Minibinder design against rice Ubiquitin-fold modifier-conjugating enzyme 1

A tyrosine on a helix, flanked by aliphatic and basic side chains and lying near a short strand and loop, marks this site on Ubiquitin-fold modifier-conjugating enzyme 1 from Oryza sativa subsp. japonica. All structures and effects on binding described here were computed rather than measured.

Target sequence: MEGWDKGTKSVVGEIPLLSTRAGPRDGEAWRQRLKEEYRALIAYTSVNKSKDNDWFRISAANPEGTRWEGTCWYVHNLRRYEFPLQFDIPVAYPQVAPEIELPTLDGKTHKMYRGGKICLTVHFKPLWAKNCPRFGIAHALCLGLAPWLAAEVPILVDSGMVKHKDDEAAPADAAAAASGSAAAS

Starting 94-residue minibinder: SNKNAKSVTFDSGEMELVVEGKTAIYTYDGKVYELTHDTNVLEEARAAKTAQEAKNVFTDIMFDISQAYPEEKKKLFLGLQEEMANKPLEVTFN

Here is the predicted structure of the unmutated complex.
Amino acid sequence: MEGWDKGTKSVVGEIPLLSTRAGPRDGEAWRQRLKEEYRALIAYTSVNKSKDNDWFRISAANPEGTRWEGTCWYVHNLRRYEFPLQFDIPVAYPQVAPEIELPTLDGKTHKMYRGGKICLTVHFKPLWAKNCPRFGIAHALCLGLAPWLAAEVPILVDSGMVKHKDDEAAPADAAAAASGSAAAS
Amino acid sequence: SNKNAKSVTFDSGEMELVVEGKTAIYTYDGKVYELTHDTNVLEEARAAKTAQEAKNVFTDIMFDISQAYPEEKKKLFLGLQEEMANKPLEVTFN
């Protein structure tokens, strides 16, 4: 798994693999796939809690299970930053991974496409394709969103583009103002 | 013994799921949700041999309940995530 750190490699291995190759148009097979997605997500949240890294809650936002919405968290300098997250299940799922959106960050970083769709590393799509249909939503969160937050949230906070929700007008500090470079991780 | 159990109870914090024959009864946040399956879900619960297998059976039944109560689907799955992140699932055979 070139392009991921040791912690991510370890955690992804603890997430249950999926087996049903089914997308939203596949009737009962899609229902079975959704059961597998639920299992993997619950196991992933338990693993994260056991490692003191409980960082998201997510659910299907429609009866069909094709729109997902939730909240994720990142802790930077002892402050918790919260972001709504959302995505649609693509028609070609699970061959094509979901494109995760963080709408409140739209336009705030170049590591993001229009509409708040996070821009993942070059390593993600080949790994997803190699593991289809074994990877699901939990794997997209673990391999995509979690590393993206770790790379981008510190930069966004330190540059003043993201403020903690309890701050009215946080004073610009010299470290945040001085470190506004757009370095990719 | 678990092989002769007439019901199985899964609980974690405020969540309680009781399985008997084809019927699952789930209690959470002061509400009761009931579902009668086409198959014998008690036999599936009895067959669980590890903590992970028990979690899988529980999660599968919770998915089925969420599908039967589509207006509650979000609350049920968010509640499941919250409770199982905070407390181990306990399984009792009766």

The binder's second helix lay against the target helix around Tyr38, while its third also reached the target strand from Arg57 to Ser59. Each step mutated the parent sequence, meaning the best design up to that point.

The first step, E82Y in the third helix, left predicted affinity about the same and was not kept. Binder Glu82 had formed a salt bridge with target Arg57, which the tyrosine only grazed, suggesting that this charge pair was dispensable.

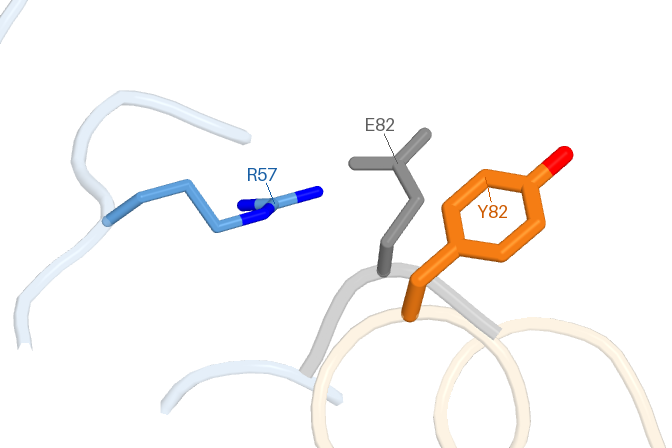
E82Y beside target Arg57, with the old side chain in gray, the new one in orange and the target in blue. These views use one predicted model apiece and draw its polar contacts as dashes; the text goes by what most predictions agree on, which may be fewer bonds.

With F77W, also in the third helix, predicted affinity increased, and this design became the parent sequence. The phenylalanine had touched target Tyr38, Leu41, Ile42, Ile58, Ser59 and Trp68, whereas the larger tryptophan kept only Tyr38 and Ser59. Those local contacts did not explain the gain, though new polar links elsewhere, including binder Lys55 to target Ser46 and binder Lys74 to target Glu69, may have contributed.

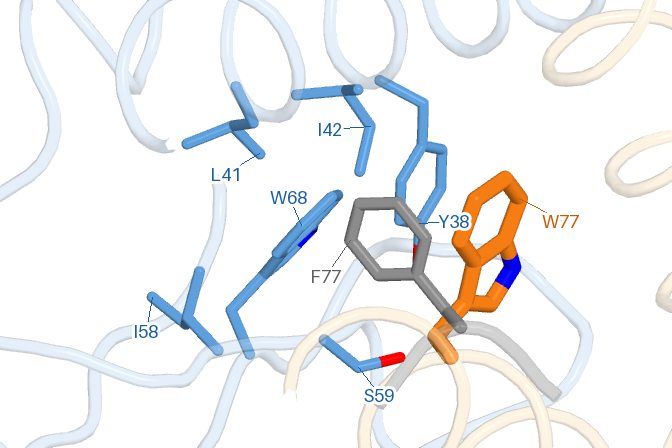
F77W among target Tyr38, Leu41, Ile42, Ile58, Ser59 and Trp68.

N56D in the second helix ranked level with the parent sequence and was dropped. Like the asparagine, the aspartate rested against target Arg39, and its negative charge produced no salt bridge.

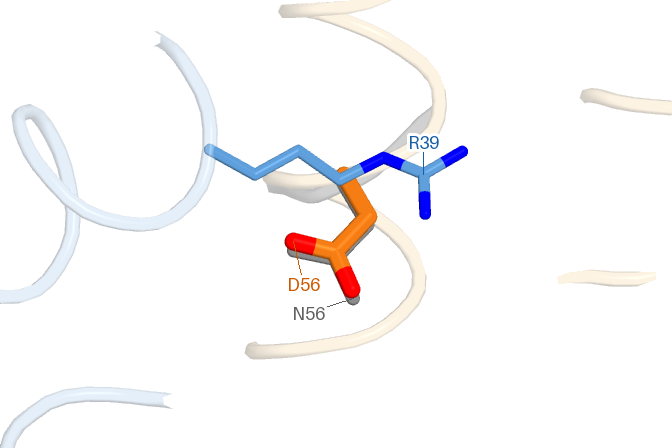
N56D next to target Arg39.

P70M, K74N and L78K, all in the third helix, together ranked lower and were discarded. Binder Met70 touched target Asn62 as well as Pro63, and binder Asn74 traded the salt bridge to target Glu69 for a hydrogen bond to Ser59. Binder Leu78 had covered target Arg57, Ile58 and Ser59, but lysine found no lasting contact. Losing that nonpolar cover was one plausible cost.

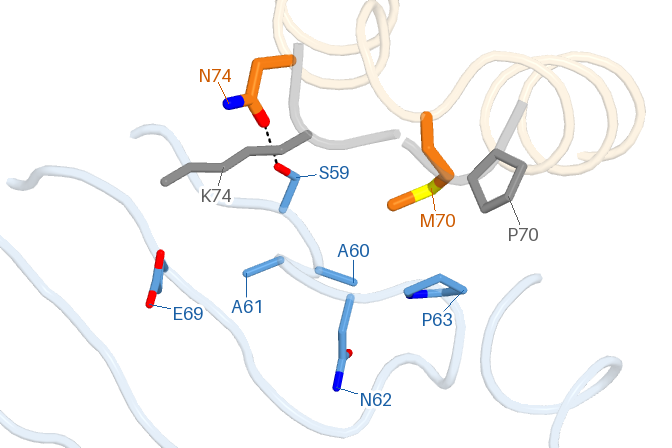
K74N and P70M with target Ser59 through Pro63 and Glu69.

Predicted affinity decreased sharply when L35Y in the fourth strand was combined with K74S and Q81K in the third helix, so the parent sequence stood. Binder Gln81 had hydrogen-bonded to the backbone of target Ile58, while lysine lay against target Thr45 instead. Binder Ser74 lost the bridge to target Glu69, and binder Tyr35 only brushed target Arg31. The missing backbone bond may have mattered, but its effect was not isolated.

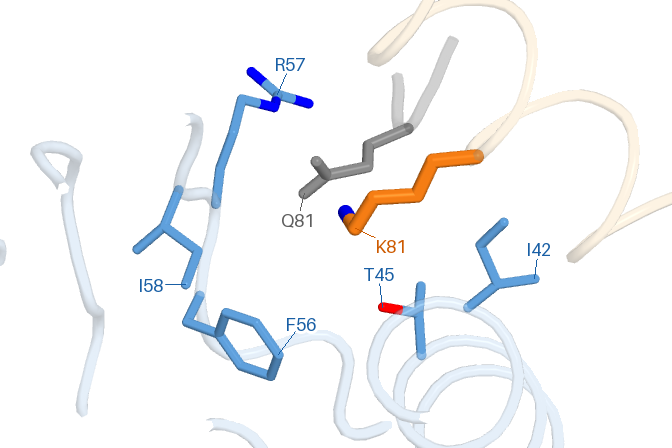
Q81K with target Ile42, Thr45, Phe56, Arg57 and Ile58.

T59I in the second helix was expected to enhance affinity slightly and was carried forward. Isoleucine preserved the threonine's contacts with target Tyr38 and Arg39 and also reached Ile42. Exchanging a hydroxyl for more hydrocarbon probably suited this nonpolar part of the target helix.

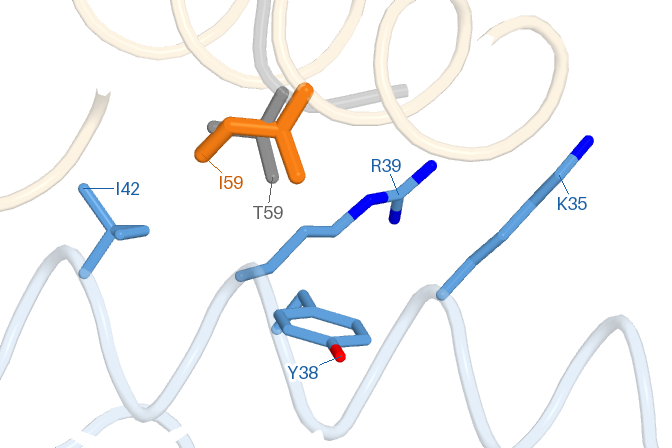
T59I facing target Lys35, Tyr38, Arg39 and Ile42.

The next step, W77T, made little difference to predicted affinity and was not adopted. Threonine still touched target Tyr38 and formed a hydrogen bond to Ser59, which the tryptophan had merely rested on. A large ring was apparently not essential here.

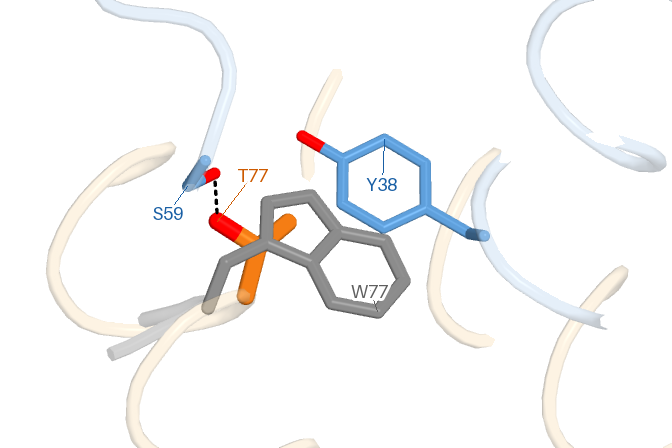
W77T with target Tyr38 and Ser59.

N56D, joined by K73R and W77F in the third helix, ranked about the same, leaving the parent sequence unchanged. Binder Asp56 stayed against target Arg39. Binder Arg73 bonded to the target backbone at Ala60 and Asn62, where lysine had used Asn62 and Pro63, and binder Phe77 regained target Leu41 and Ile42. The added contacts brought no net predicted benefit.

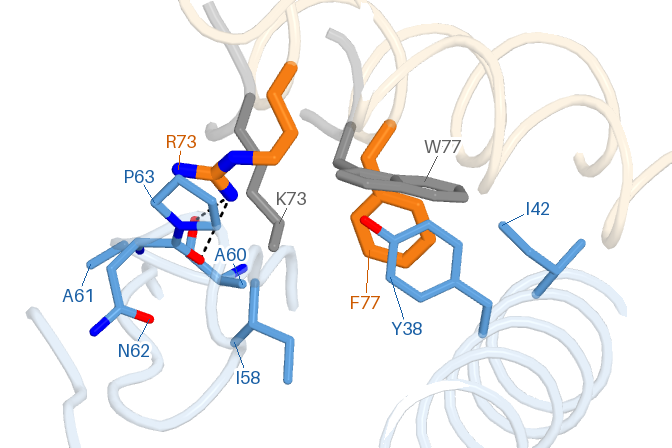
K73R and W77F with target Tyr38, Ile42, Ile58 and Ala60 through Pro63.

For P70I, L80M and E82Y in the third helix, predicted affinity was far lower, and none was retained. Binder Ile70 and Met80 kept their predecessors' contacts with target Pro63 and Ile42, respectively, while binder Tyr82 lost target Arg57. Since E82Y alone had been neutral in an earlier background, suspicion fell on the other two mutations, although their contacts showed no clear cause.

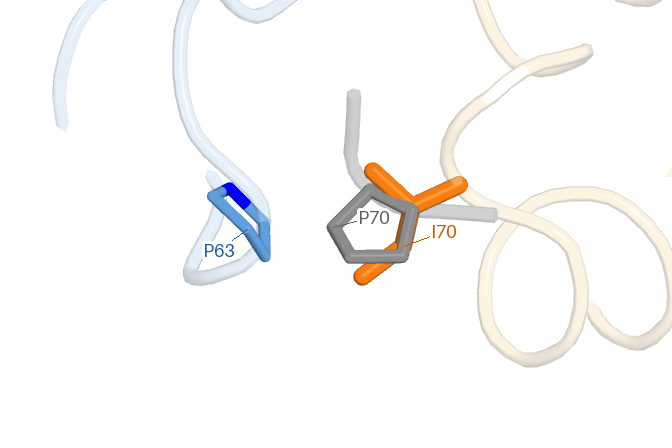
P70I beside target Pro63.

N56Q, Q81V and E82M, spread over both contacting helices, were expected to reduce affinity greatly and were set aside. Binder Gln56 still met target Arg39, and binder Met82 touched target Arg57 without the salt bridge. Binder Val81, whose side chain cannot form hydrogen bonds, lost the link to the target Ile58 backbone and lay against Thr45. The resemblance to Q81K suggested that the glutamine mattered.

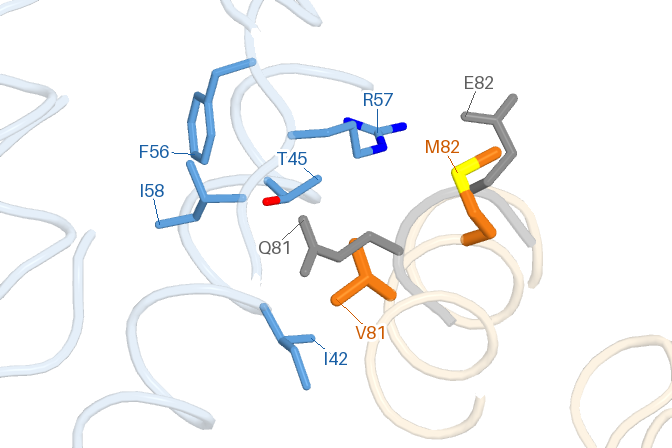
Q81V and E82M with target Ile42, Thr45, Phe56, Arg57 and Ile58.

A step combining I59F and D60E in the second helix with L78K ranked far lower and was also discarded. Binder Phe59 lost the isoleucine's contact with target Tyr38, and the longer acid at binder position 60 moved its salt bridge from target Arg39 to Lys35. Binder Lys78 again gave up the leucine's hold on the target strand. Any of these could have contributed.

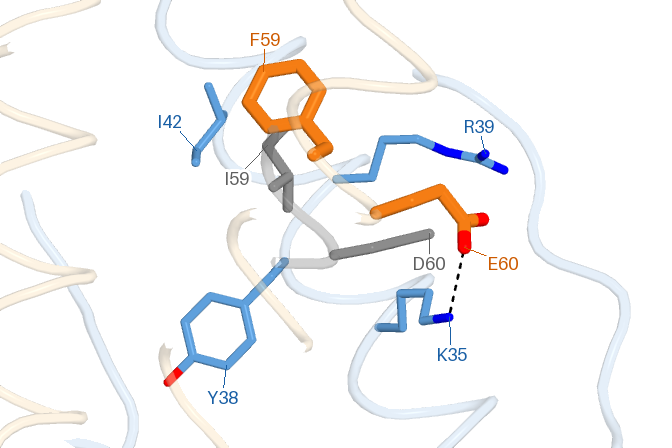
I59F and D60E facing target Lys35, Tyr38, Arg39 and Ile42.

P70L alone, early in the third helix, ranked far lower and was rejected. The proline had rested against target Pro63, but the mutant could not be placed reliably on the target, so its contacts were unknown. Proline's constrained backbone may help set the start of this helix, an inference consistent with the steps containing P70M and P70I.

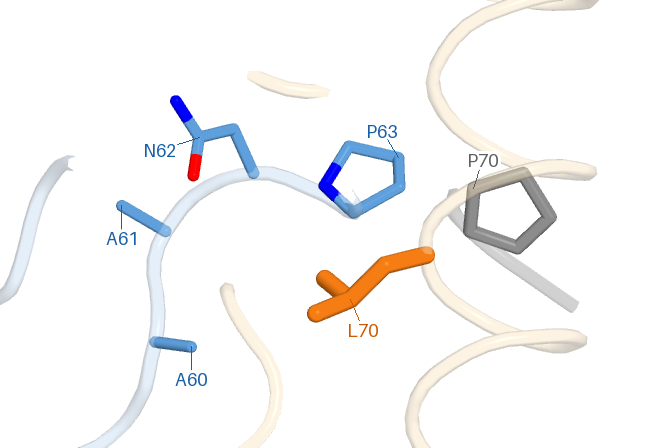
P70L near target Ala60, Ala61, Asn62 and Pro63.

Predicted affinity decreased with F63V in the second helix, so the phenylalanine stayed. Its ring had spanned target Arg31, Leu34, Lys35 and Tyr38, whereas valine reached only Lys35 and Tyr38. The smaller side chain probably covered too little of this surface, where even the basic residues offer hydrocarbon stems.

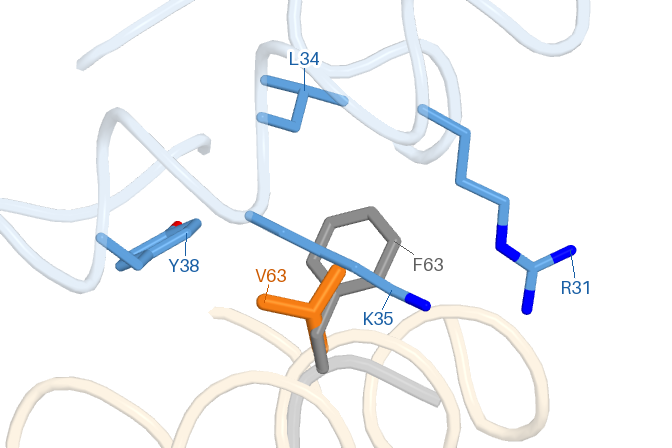
F63V with target Arg31, Leu34, Lys35 and Tyr38.

K55I and F63Q in the second helix, together with W77Y, ranked far lower and were not kept. In the parent sequence, binder Lys55 had hydrogen-bonded to target Ser46, and binder Phe63 and Trp77 had both touched target Tyr38. The new complex was too uncertain for its contacts to be read. Losing the ring at binder position 63 was a plausible cause, given F63V, but the other mutations could not be excluded.

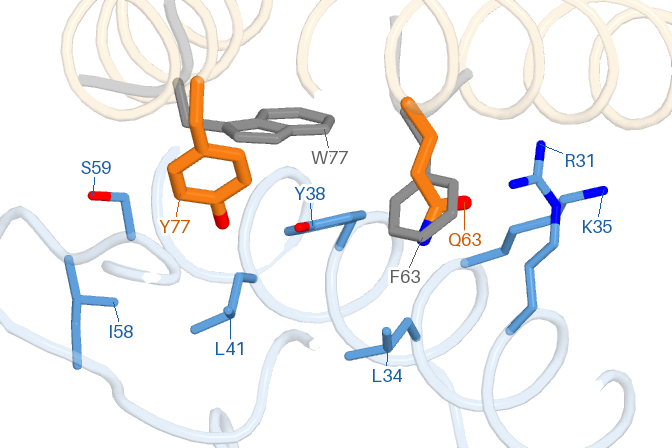
F63Q and W77Y with target Arg31, Leu34, Lys35, Tyr38, Leu41, Ile58 and Ser59.

With D11K in the first strand, Y26L in the third strand and W77F, predicted affinity was slightly higher, and all three were kept. Neither strand position made lasting contact with the target before or after. Binder Phe77 retained target Tyr38 and Ser59 and added Leu41, Ile42 and Trp68. That broader nonpolar fit may have helped, but tryptophan had earlier outranked phenylalanine, so the gain could not be assigned to the reversion.

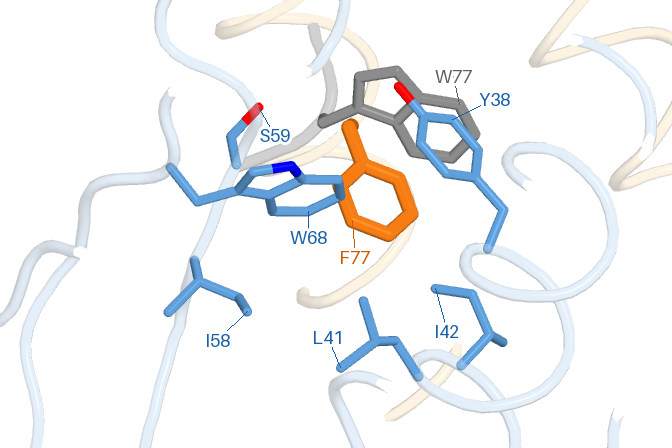
W77F among target Tyr38, Leu41, Ile42, Ile58, Ser59 and Trp68.

This last design was the best overall. It carried D11K, Y26L and T59I relative to the start, ranked far higher than the start, and had a confidently predicted interface.

Final sequence: SNKNAKSVTFKSGEMELVVEGKTAILTYDGKVYELTHDTNVLEEARAAKTAQEAKNVFIDIMFDISQAYPEEKKKLFLGLQEEMANKPLEVTFN

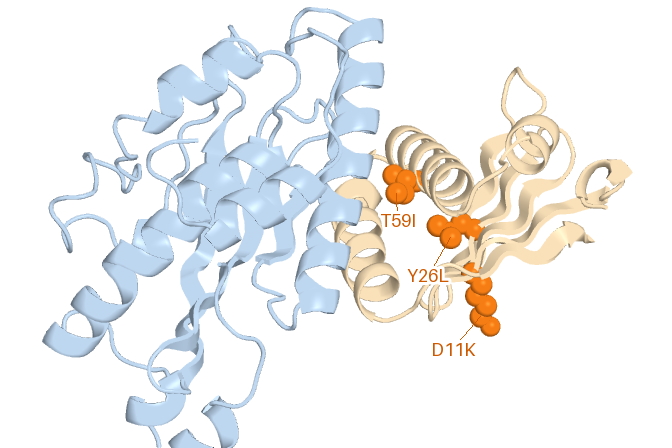
The final complex, with the target in pale blue, the binder in pale orange and side chains that differ from the start as orange spheres.

The predictions favored nonpolar cover around target Tyr38, supplied by phenylalanine at binder position 63 and, with a slight edge over threonine, isoleucine at 59. Binder position 77 accepted phenylalanine, tryptophan or threonine, with no consistent winner. Along the target strand and loop, the predictions favored binder Pro70 beside target Pro63, binder Leu78 over the strand, and the amide of binder Gln81 bonded to the target Ile58 backbone, though evidence for the last two came only from combined mutations. Binder Asp60 and Asp64 paired with the target's basic helix residues, while the acid at binder position 82 appeared optional and adding one at 56 gained nothing.

On these predictions, the binder changes to avoid were replacing Pro70, shrinking Phe63 and, less certainly, putting lysine at 78 or removing the glutamine at 81.